Side-chain replacements in a nanobody directed at an ant COX assembly protein

The surface covered by the binder is mostly helical, with hydrophobic side chains, several charged residues and a short stretch of loop. It belongs to the COX assembly mitochondrial protein of Formicidae, and the binder is a nanobody (VHH). All structures and binding effects described here are computed, and none is an experimental result.

Target sequence: MKRFVLVYIFTVISGDPNDRSLRKVEKDVLIPKLMREITRAEKCANEVNDFNECCVNFGLRMIIKCRKENAQMKTCMEKWYYNDDFIKECTEQYLNERSEYRRTGIPKKGRNKRLETSL

Starting nanobody: QVQLVESGGGLVQAGGSLRLSCAASGLTFSPNIMGWFRQAPGKEREFVAAIHKSGITDYADSVKGRFTISRDNSKNTQYLQMNSLKPEDTAVYYCAAVGLLGGDTPGFDAYWGQGTQVTVSS

Folding the sequences together gives this model.
Amino acid sequence: MKRFVLVYIFTVISGDPNDRSLRKVEKDVLIPKLMREITRAEKCANEVNDFNECCVNFGLRMIIKCRKENAQMKTCMEKWYYNDDFIKECTEQYLNERSEYRRTGIPKKGRNKRLETSL
Amino acid sequence: QVQLVESGGGLVQAGGSLRLSCAASGLTFSPNIMGWFRQAPGKEREFVAAIHKSGITDYADSVKGRFTISRDNSKNTQYLQMNSLKPEDTAVYYCAAVGLLGGDTPGFDAYWGQGTQVTVSS
Repeated sequence: MKRFVLVYIFTVISGDPNDRSLRKVEKDVLIPKLMREITRAEKCANEVNDFNECCVNFGLRMIIKCRKENAQMKTCMEKWYYNDDFIKECTEQYLNERSEYRRTGIPKKGRNKRLETSL
Repeated sequence: QVQLVESGGGLVQAGGSLRLSCAASGLTFSPNIMGWFRQAPGKEREFVAAIHKSGITDYADSVKGRFTISRDNSKNTQYLQMNSLKPEDTAVYYCAAVGLLGGDTPGFDAYWGQGTQVTVSS
């Protein structure tokens, strides 16, 4: 699964470092994925943490016990997903990361992955 | 689009047994958690039993030892075997199915059935 996904992404994001055009998969899949990652880790981190703690505490009963936390988290993430300024910021970040990859040949995840596997 | 359909409710005498079934249709994935909740007139909806797709179960204290939940993951169907029924078990029983969104999208979506009446007479 990971190798197939990495090969697919690699073939889509190869090319001219100075090109700023976006393919359909970049607009519809890769940029939204980046947005969700940043939203979960930064913009809505408290709401995500509260939801996760609730689920750990209540196990299978979370369907009733964690409805508020689930709703608060979903509302926070949806707000950022449709925020035009955030979309532009993430698109710029994606393009900069793609340009760096096209210039160096080193994927962002691959640079971190080499450090993780040097044990 | 997603529908949960309960069956097996009805009238039974105290000490008797019933088996509830709930089938989920319109789902493109196996629900992570399936379960039963019940609501008696004038009371809040309460947890009865739940089962994870791994087979892990949880039961309300009031039904432990009398009720058994099971599921068939290939059919997205769950079952509640209710033995040694008491008048206090009289309620509308609601089927629930829960999908964890997973990965980059934390949270869950919950789906509820319309409910099936269980009446236990003394």

Numbering runs sequentially along each chain and follows no antibody scheme. In the starting model, the binder's CDR1 and CDR2 meet target Leu60, Arg61 and Met62, framework residues cover target Ile63 and Ile64, and CDR3 lies across the helices. Each design is made from the current lead, initially the starting nanobody, and compared with it.

Arginine in place of Gly99 in CDR3 is favored by the calculation and is carried forward. Neither residue makes a lasting contact with the target, so the contacts do not explain the gain. Replacing a glycine may restrict the loop's flexibility.

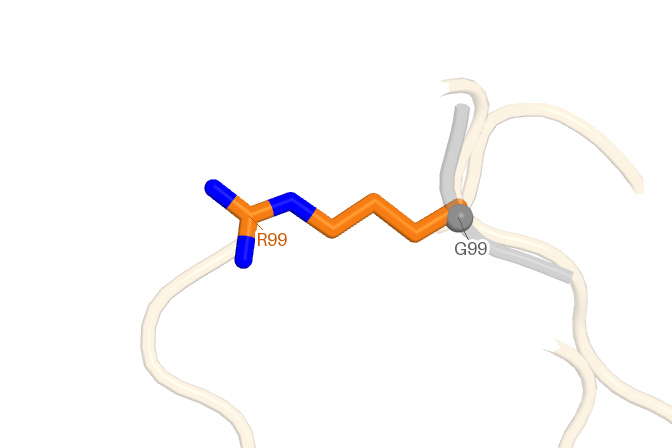
Arginine (orange) in place of binder Gly99 (gray), with no target residue (blue in the close-ups) near enough to draw. Here and below, any dashes link polar atoms that lie close in one sampled model; the text follows the consensus of the predictions, so the two can differ.

A design with asparagine in place of His52, phenylalanine in place of Ile56 and proline in place of Phe108 scores far below the current lead. The two original CDR2 residues only graze target Leu60. In CDR3, however, Phe108 rests against target Phe51, Met62, Ile63, Cys66 and Asn70, with backbone hydrogen bonds to Asn70 and Lys74. The variant cannot be placed reliably on the target. Proline lacks both the aromatic ring and an amide hydrogen, making it a plausible cause, though its effect is not isolated.

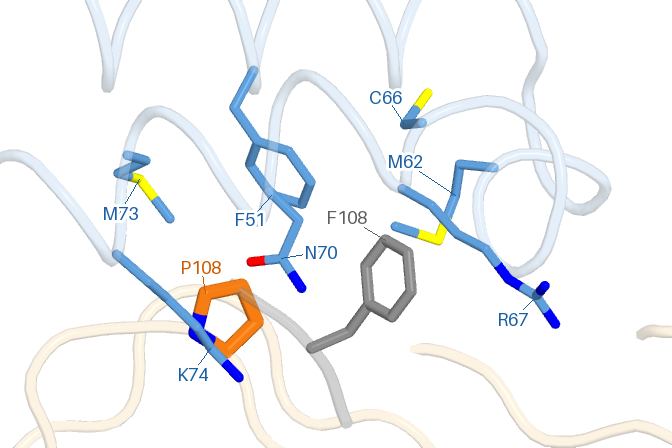
Proline in place of binder Phe108, with target residues including Phe51, Met62, Cys66 and Asn70.

Combining valine in place of Ile33, tyrosine in place of Asp58 and alanine in place of Gly107 is strongly disfavored. In the current lead, binder Ile33 and Asp58 lie against target Leu60, Asp58 forms a salt bridge with target Arg61, and Gly107 skims the helical surface. No dependable complex is predicted for the variant. Reduced packing, the missing charge or crowding in CDR3 could each contribute.

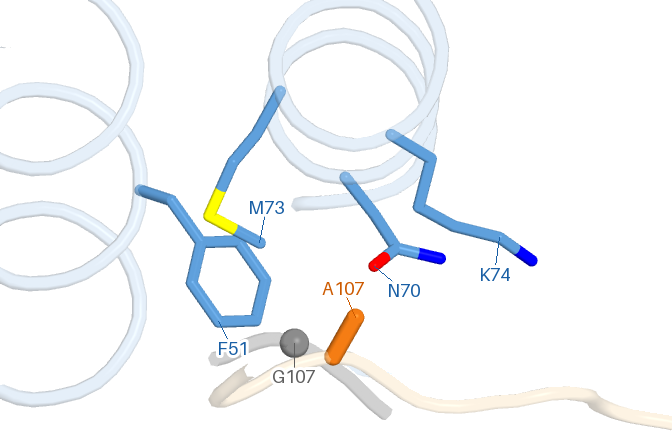
Alanine in place of binder Gly107, beside target Phe51, Asn70, Met73 and Lys74.

Methionine in place of Ile51 in CDR2 scores about level with the current lead and is not retained. Both hydrophobic residues merely brush target Leu60, which suggests a peripheral position.

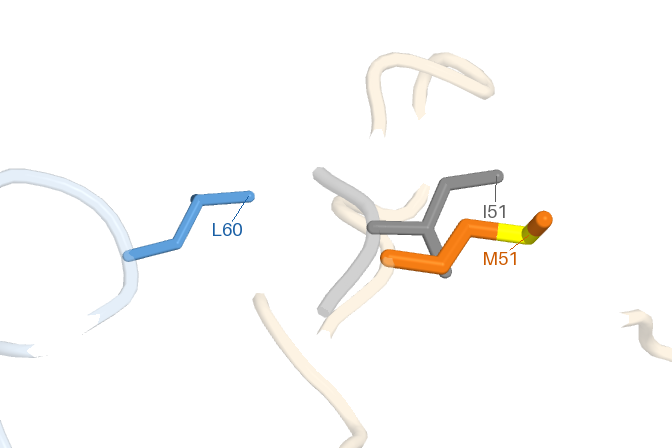
Methionine in place of binder Ile51, near target Leu60.

With aspartate in place of Tyr59, also in CDR2, the result is essentially unchanged, and tyrosine stays. The backbone hydrogen bond to target Arg61 persists, as expected for an interaction that does not need the aromatic ring.

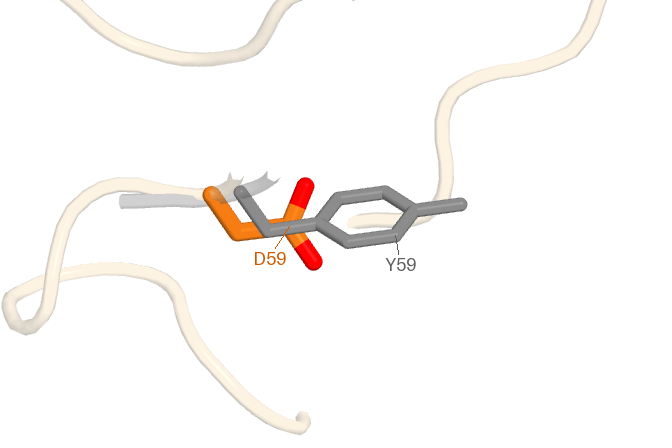
Aspartate in place of binder Tyr59, with no target residue close enough to show.

Alanine in place of Pro31 is computed to be neutral and is not adopted. This CDR1 position has no persistent contact with the target before or after the replacement.

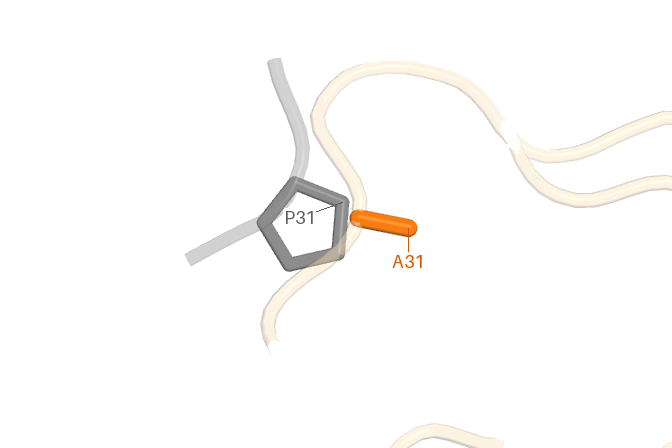
Alanine in place of binder Pro31, with no target residue in drawing range.

Together, tyrosine in place of Ile33, valine in place of Ile51 and glutamate in place of Asp104 score about the same as the current lead, which stands. Binder Tyr33 reaches target Gly59 and Met62 as well as Leu60, while Val51 loses its marginal contact. The longer Glu104 keeps the salt bridge to target Arg36 and adds one to Lys33, plus a backbone hydrogen bond to Arg40, but it approaches the target's like-charged Glu37. Target Leu60 trades contact with binder Asp58 for Phe37, Phe47 and Val98, and binder Tyr59 loses its hydrogen bond. These gains and losses may cancel.

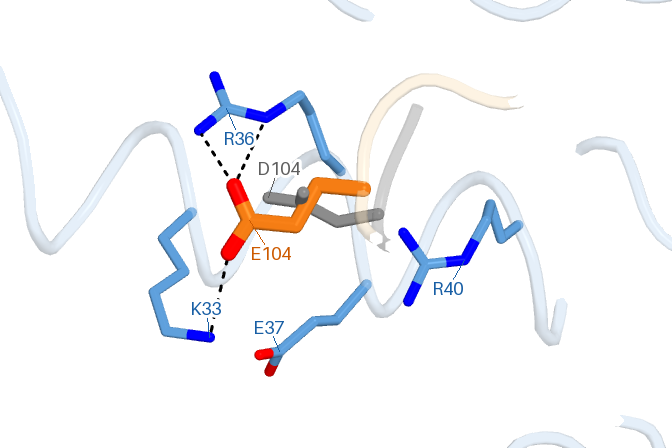
Glutamate in place of binder Asp104, with target Lys33, Arg36, Glu37 and Arg40.

A design carrying lysine in place of Thr57, leucine in place of Val98 and phenylalanine in place of Leu101 scores above the current lead and succeeds it. In CDR3, Leu98 keeps valine's contact with target Ile63 and extends to Met62, plausibly covering this hydrophobic patch more fully. Binder Lys57, like threonine, only grazes target Leu60, and Phe101 gives up a faint contact with target Lys74. Elsewhere, binder Gly103 gains a backbone hydrogen bond to target Arg40, while binder Leu100 leaves target Met62. No single replacement can be credited.

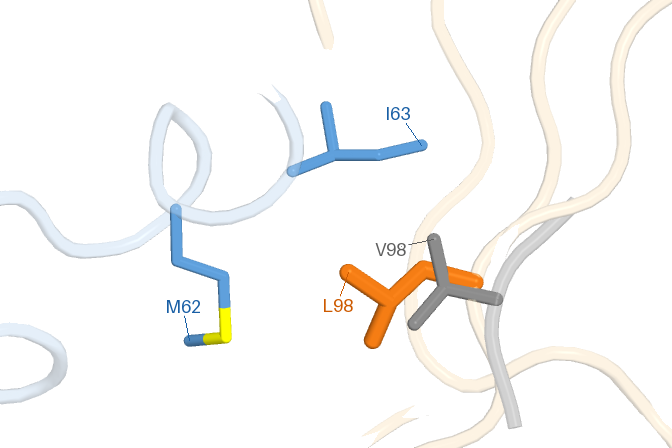
Leucine in place of binder Val98, with target Met62 and Ile63.

Aspartate in place of Asn32 in CDR1 makes no appreciable difference to the calculation and is left out. Neither residue engages the target steadily, so the added charge has no evident partner there.

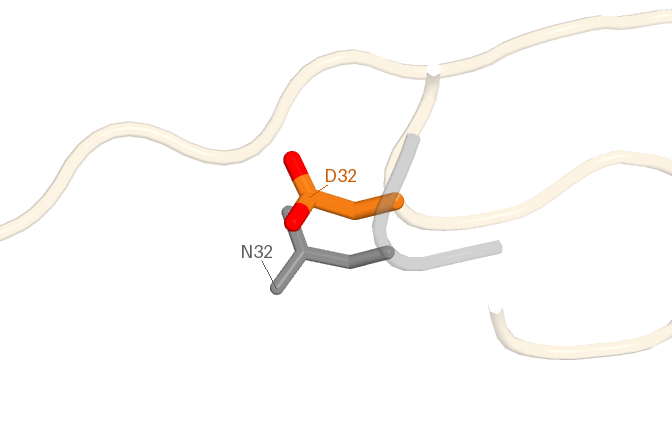
Aspartate in place of binder Asn32, with no target residue near enough to appear.

Lysine in place of Phe108 is computed to be highly unfavorable. The original ring sits among target Phe51, Met62, Ile63 and Cys66, and the lysine variant has no reliable bound arrangement. A charged, flexible side chain is probably costly to bury in this largely nonpolar pocket.

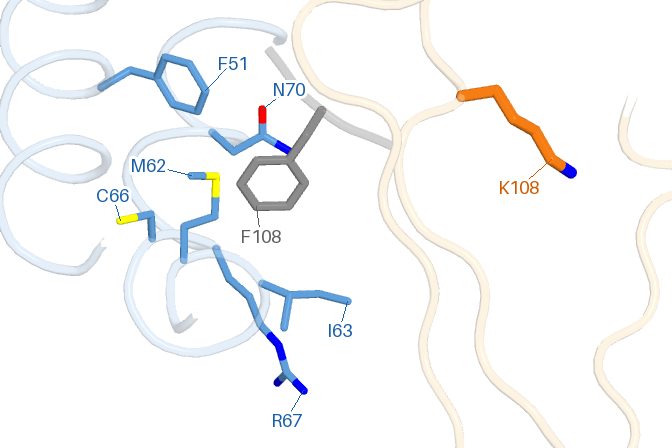
Lysine in place of binder Phe108, overlaid on the earlier design's pose, with target Phe51, Met62, Ile63, Cys66, Arg67 and Asn70.

With isoleucine in place of Gly107, the design scores far below the current lead. Glycine lightly touches target Phe51, Asn70 and Met73, whereas the variant's position on the target is uncertain. The loop may have little room for a side chain here, or may need glycine's backbone freedom. Either reading also fits the earlier design containing alanine.

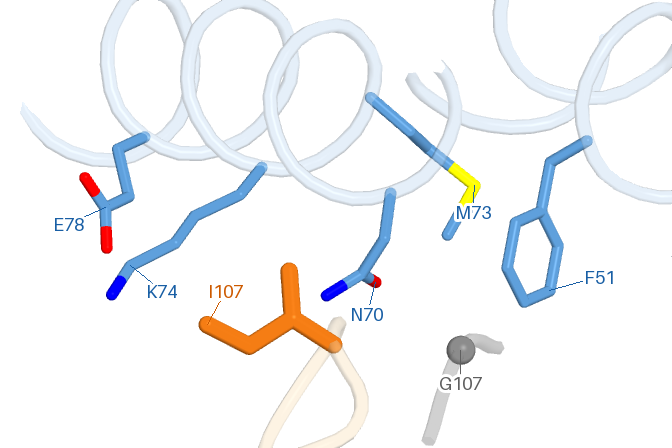
Isoleucine in place of binder Gly107, with target Phe51, Asn70, Met73, Lys74 and Glu78.

Tryptophan in place of Thr105 in CDR3 is computed to be favorable and enters the current lead. Threonine scarcely reaches target Arg36, but tryptophan lies against Arg36, Thr39, Met77 and Tyr81. Its broad indole ring appears to cover helical surface that the small side chain leaves open. Its neighbors also gain packing, binder Asp104 with target Glu37 and binder Pro106 with target Val48.

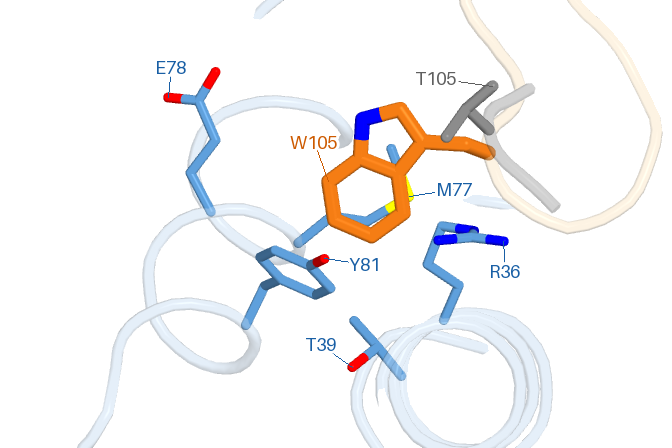
Tryptophan in place of binder Thr105, with target Arg36, Thr39, Met77, Glu78 and Tyr81.

The combination of proline in place of Ile33, glutamine in place of His52 and isoleucine in place of Leu98 is heavily disfavored by the calculation. Binder Pro33 still meets target Leu60, and Ile98 adds Leu60 to its existing partners. Binder Gln52 shifts its packing from target Leu60 to Gly59 and hydrogen-bonds to the Leu60 backbone. Binder Asp58, Trp105 and Phe108 lose packing with target Leu60, Thr39 and Cys66, respectively. These scattered losses suggest a shifted fit, but do not clearly account for so large a decline.

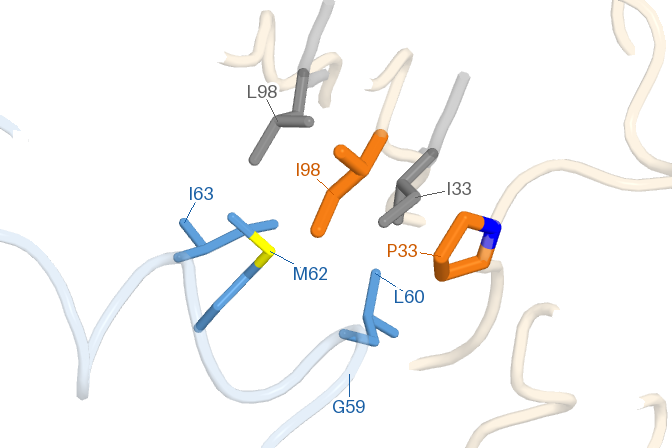
Isoleucine in place of binder Leu98 and proline in place of Ile33, with target Gly59, Leu60, Met62 and Ile63.

Leucine in place of Phe108 scores far below the current lead. It still touches target Phe51, Met62 and Asn70, but loses Ile63, Cys66 and the backbone hydrogen bond to Lys74. The salt bridge from binder Asp109 to target Lys74 also disappears. Hydrophobicity alone seems insufficient without the size and flat shape of the phenyl ring.

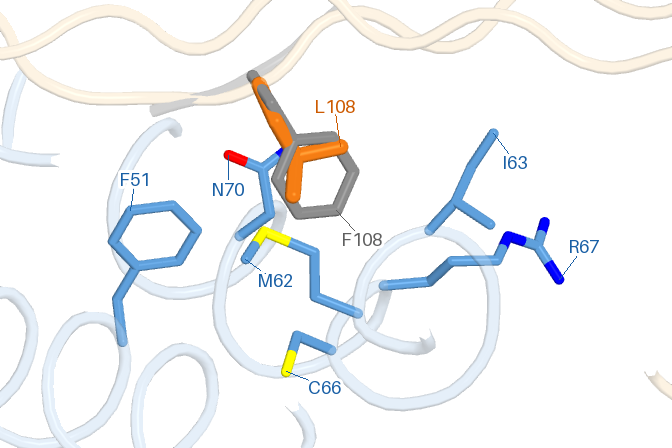
Leucine in place of binder Phe108, among target Phe51, Met62, Ile63, Cys66, Arg67 and Asn70.

A design with glutamate in place of both Tyr59 and Asp104, and tryptophan in place of Phe108, is computed to be very unfavorable. Binder Glu59 keeps the backbone hydrogen bond to target Arg61, and Glu104 again adds a salt bridge to target Lys33. Binder Trp108 retains its hydrogen bonds but exchanges target Cys66 for Arg67, while binder Trp105 and Pro106 lose target Thr39 and Val48, respectively. Because an acid at position 59 and Glu104 each appear in neutral designs, the larger ring is the likeliest cause, although it is not tested alone.

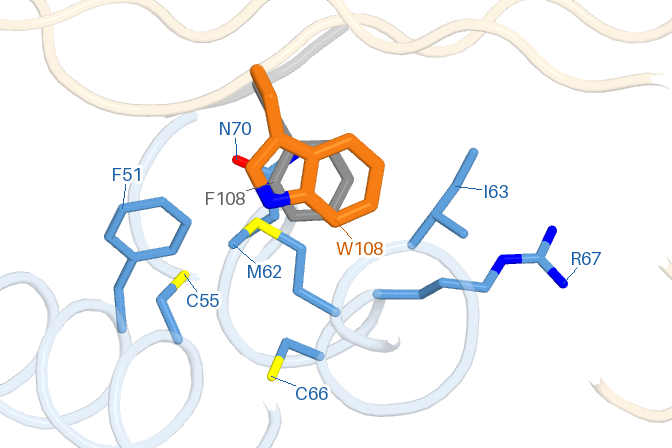
Tryptophan in place of binder Phe108, with target residues including Phe51, Met62, Ile63, Cys66 and Arg67.

Tyrosine in place of Ile51 scores on a par with the current lead and is not kept. Like isoleucine and methionine, it makes only glancing contact with target Leu60.

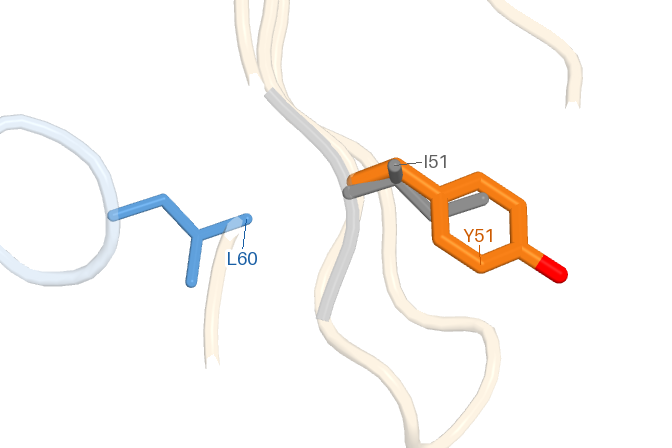
Tyrosine in place of binder Ile51, near target Leu60.

The best design overall carries Lys57, Leu98, Arg99, Phe101 and Trp105. It scores far above the starting nanobody, and its interface is predicted with confidence.

Final nanobody: QVQLVESGGGLVQAGGSLRLSCAASGLTFSPNIMGWFRQAPGKEREFVAAIHKSGIKDYADSVKGRFTISRDNSKNTQYLQMNSLKPEDTAVYYCAALRLFGGDWPGFDAYWGQGTQVTVSS

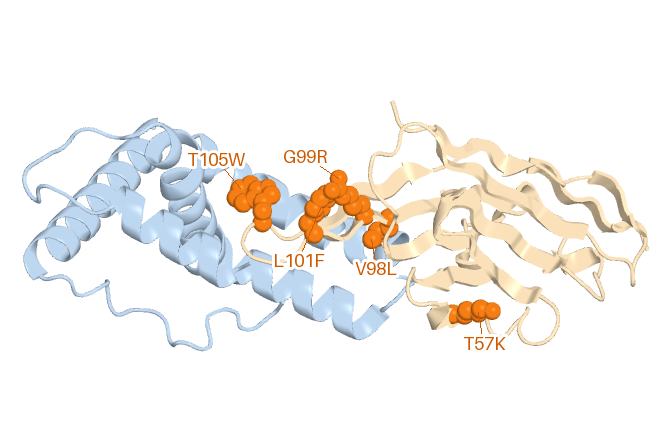
The final complex, with the target pale blue, the binder pale orange and side chains that differ from the start as orange spheres.

The predictions favor a binder whose CDR3 fits closely against the target helices, with phenylalanine at 108 in the nonpolar pocket, glycine at 107 and a broad aromatic side chain at 105. Binder Pro106 packs alongside them, and acids at 104 and 109 pair with target Arg36 and Lys74. Arginine at 99 is favored without a steady contact, while leucine at 98, over target Met62 and Ile63, is supported only together with Lys57 and Phe101. Around the target loop, the model keeps binder Ile33 and His52 on target Leu60, binder Asp58 paired with target Arg61, and framework Phe37 and Trp112 over target Ile63 and Ile64, though none of these binder residues is varied alone.

The single replacements at binder positions 31, 32, 51 and 59 make little predicted difference, and extra contacts do not always improve a design. The calculations argue most clearly against adding bulk at 107 and against exchanging the phenyl ring at 108 for a charged or smaller side chain, with proline and tryptophan there also suspect.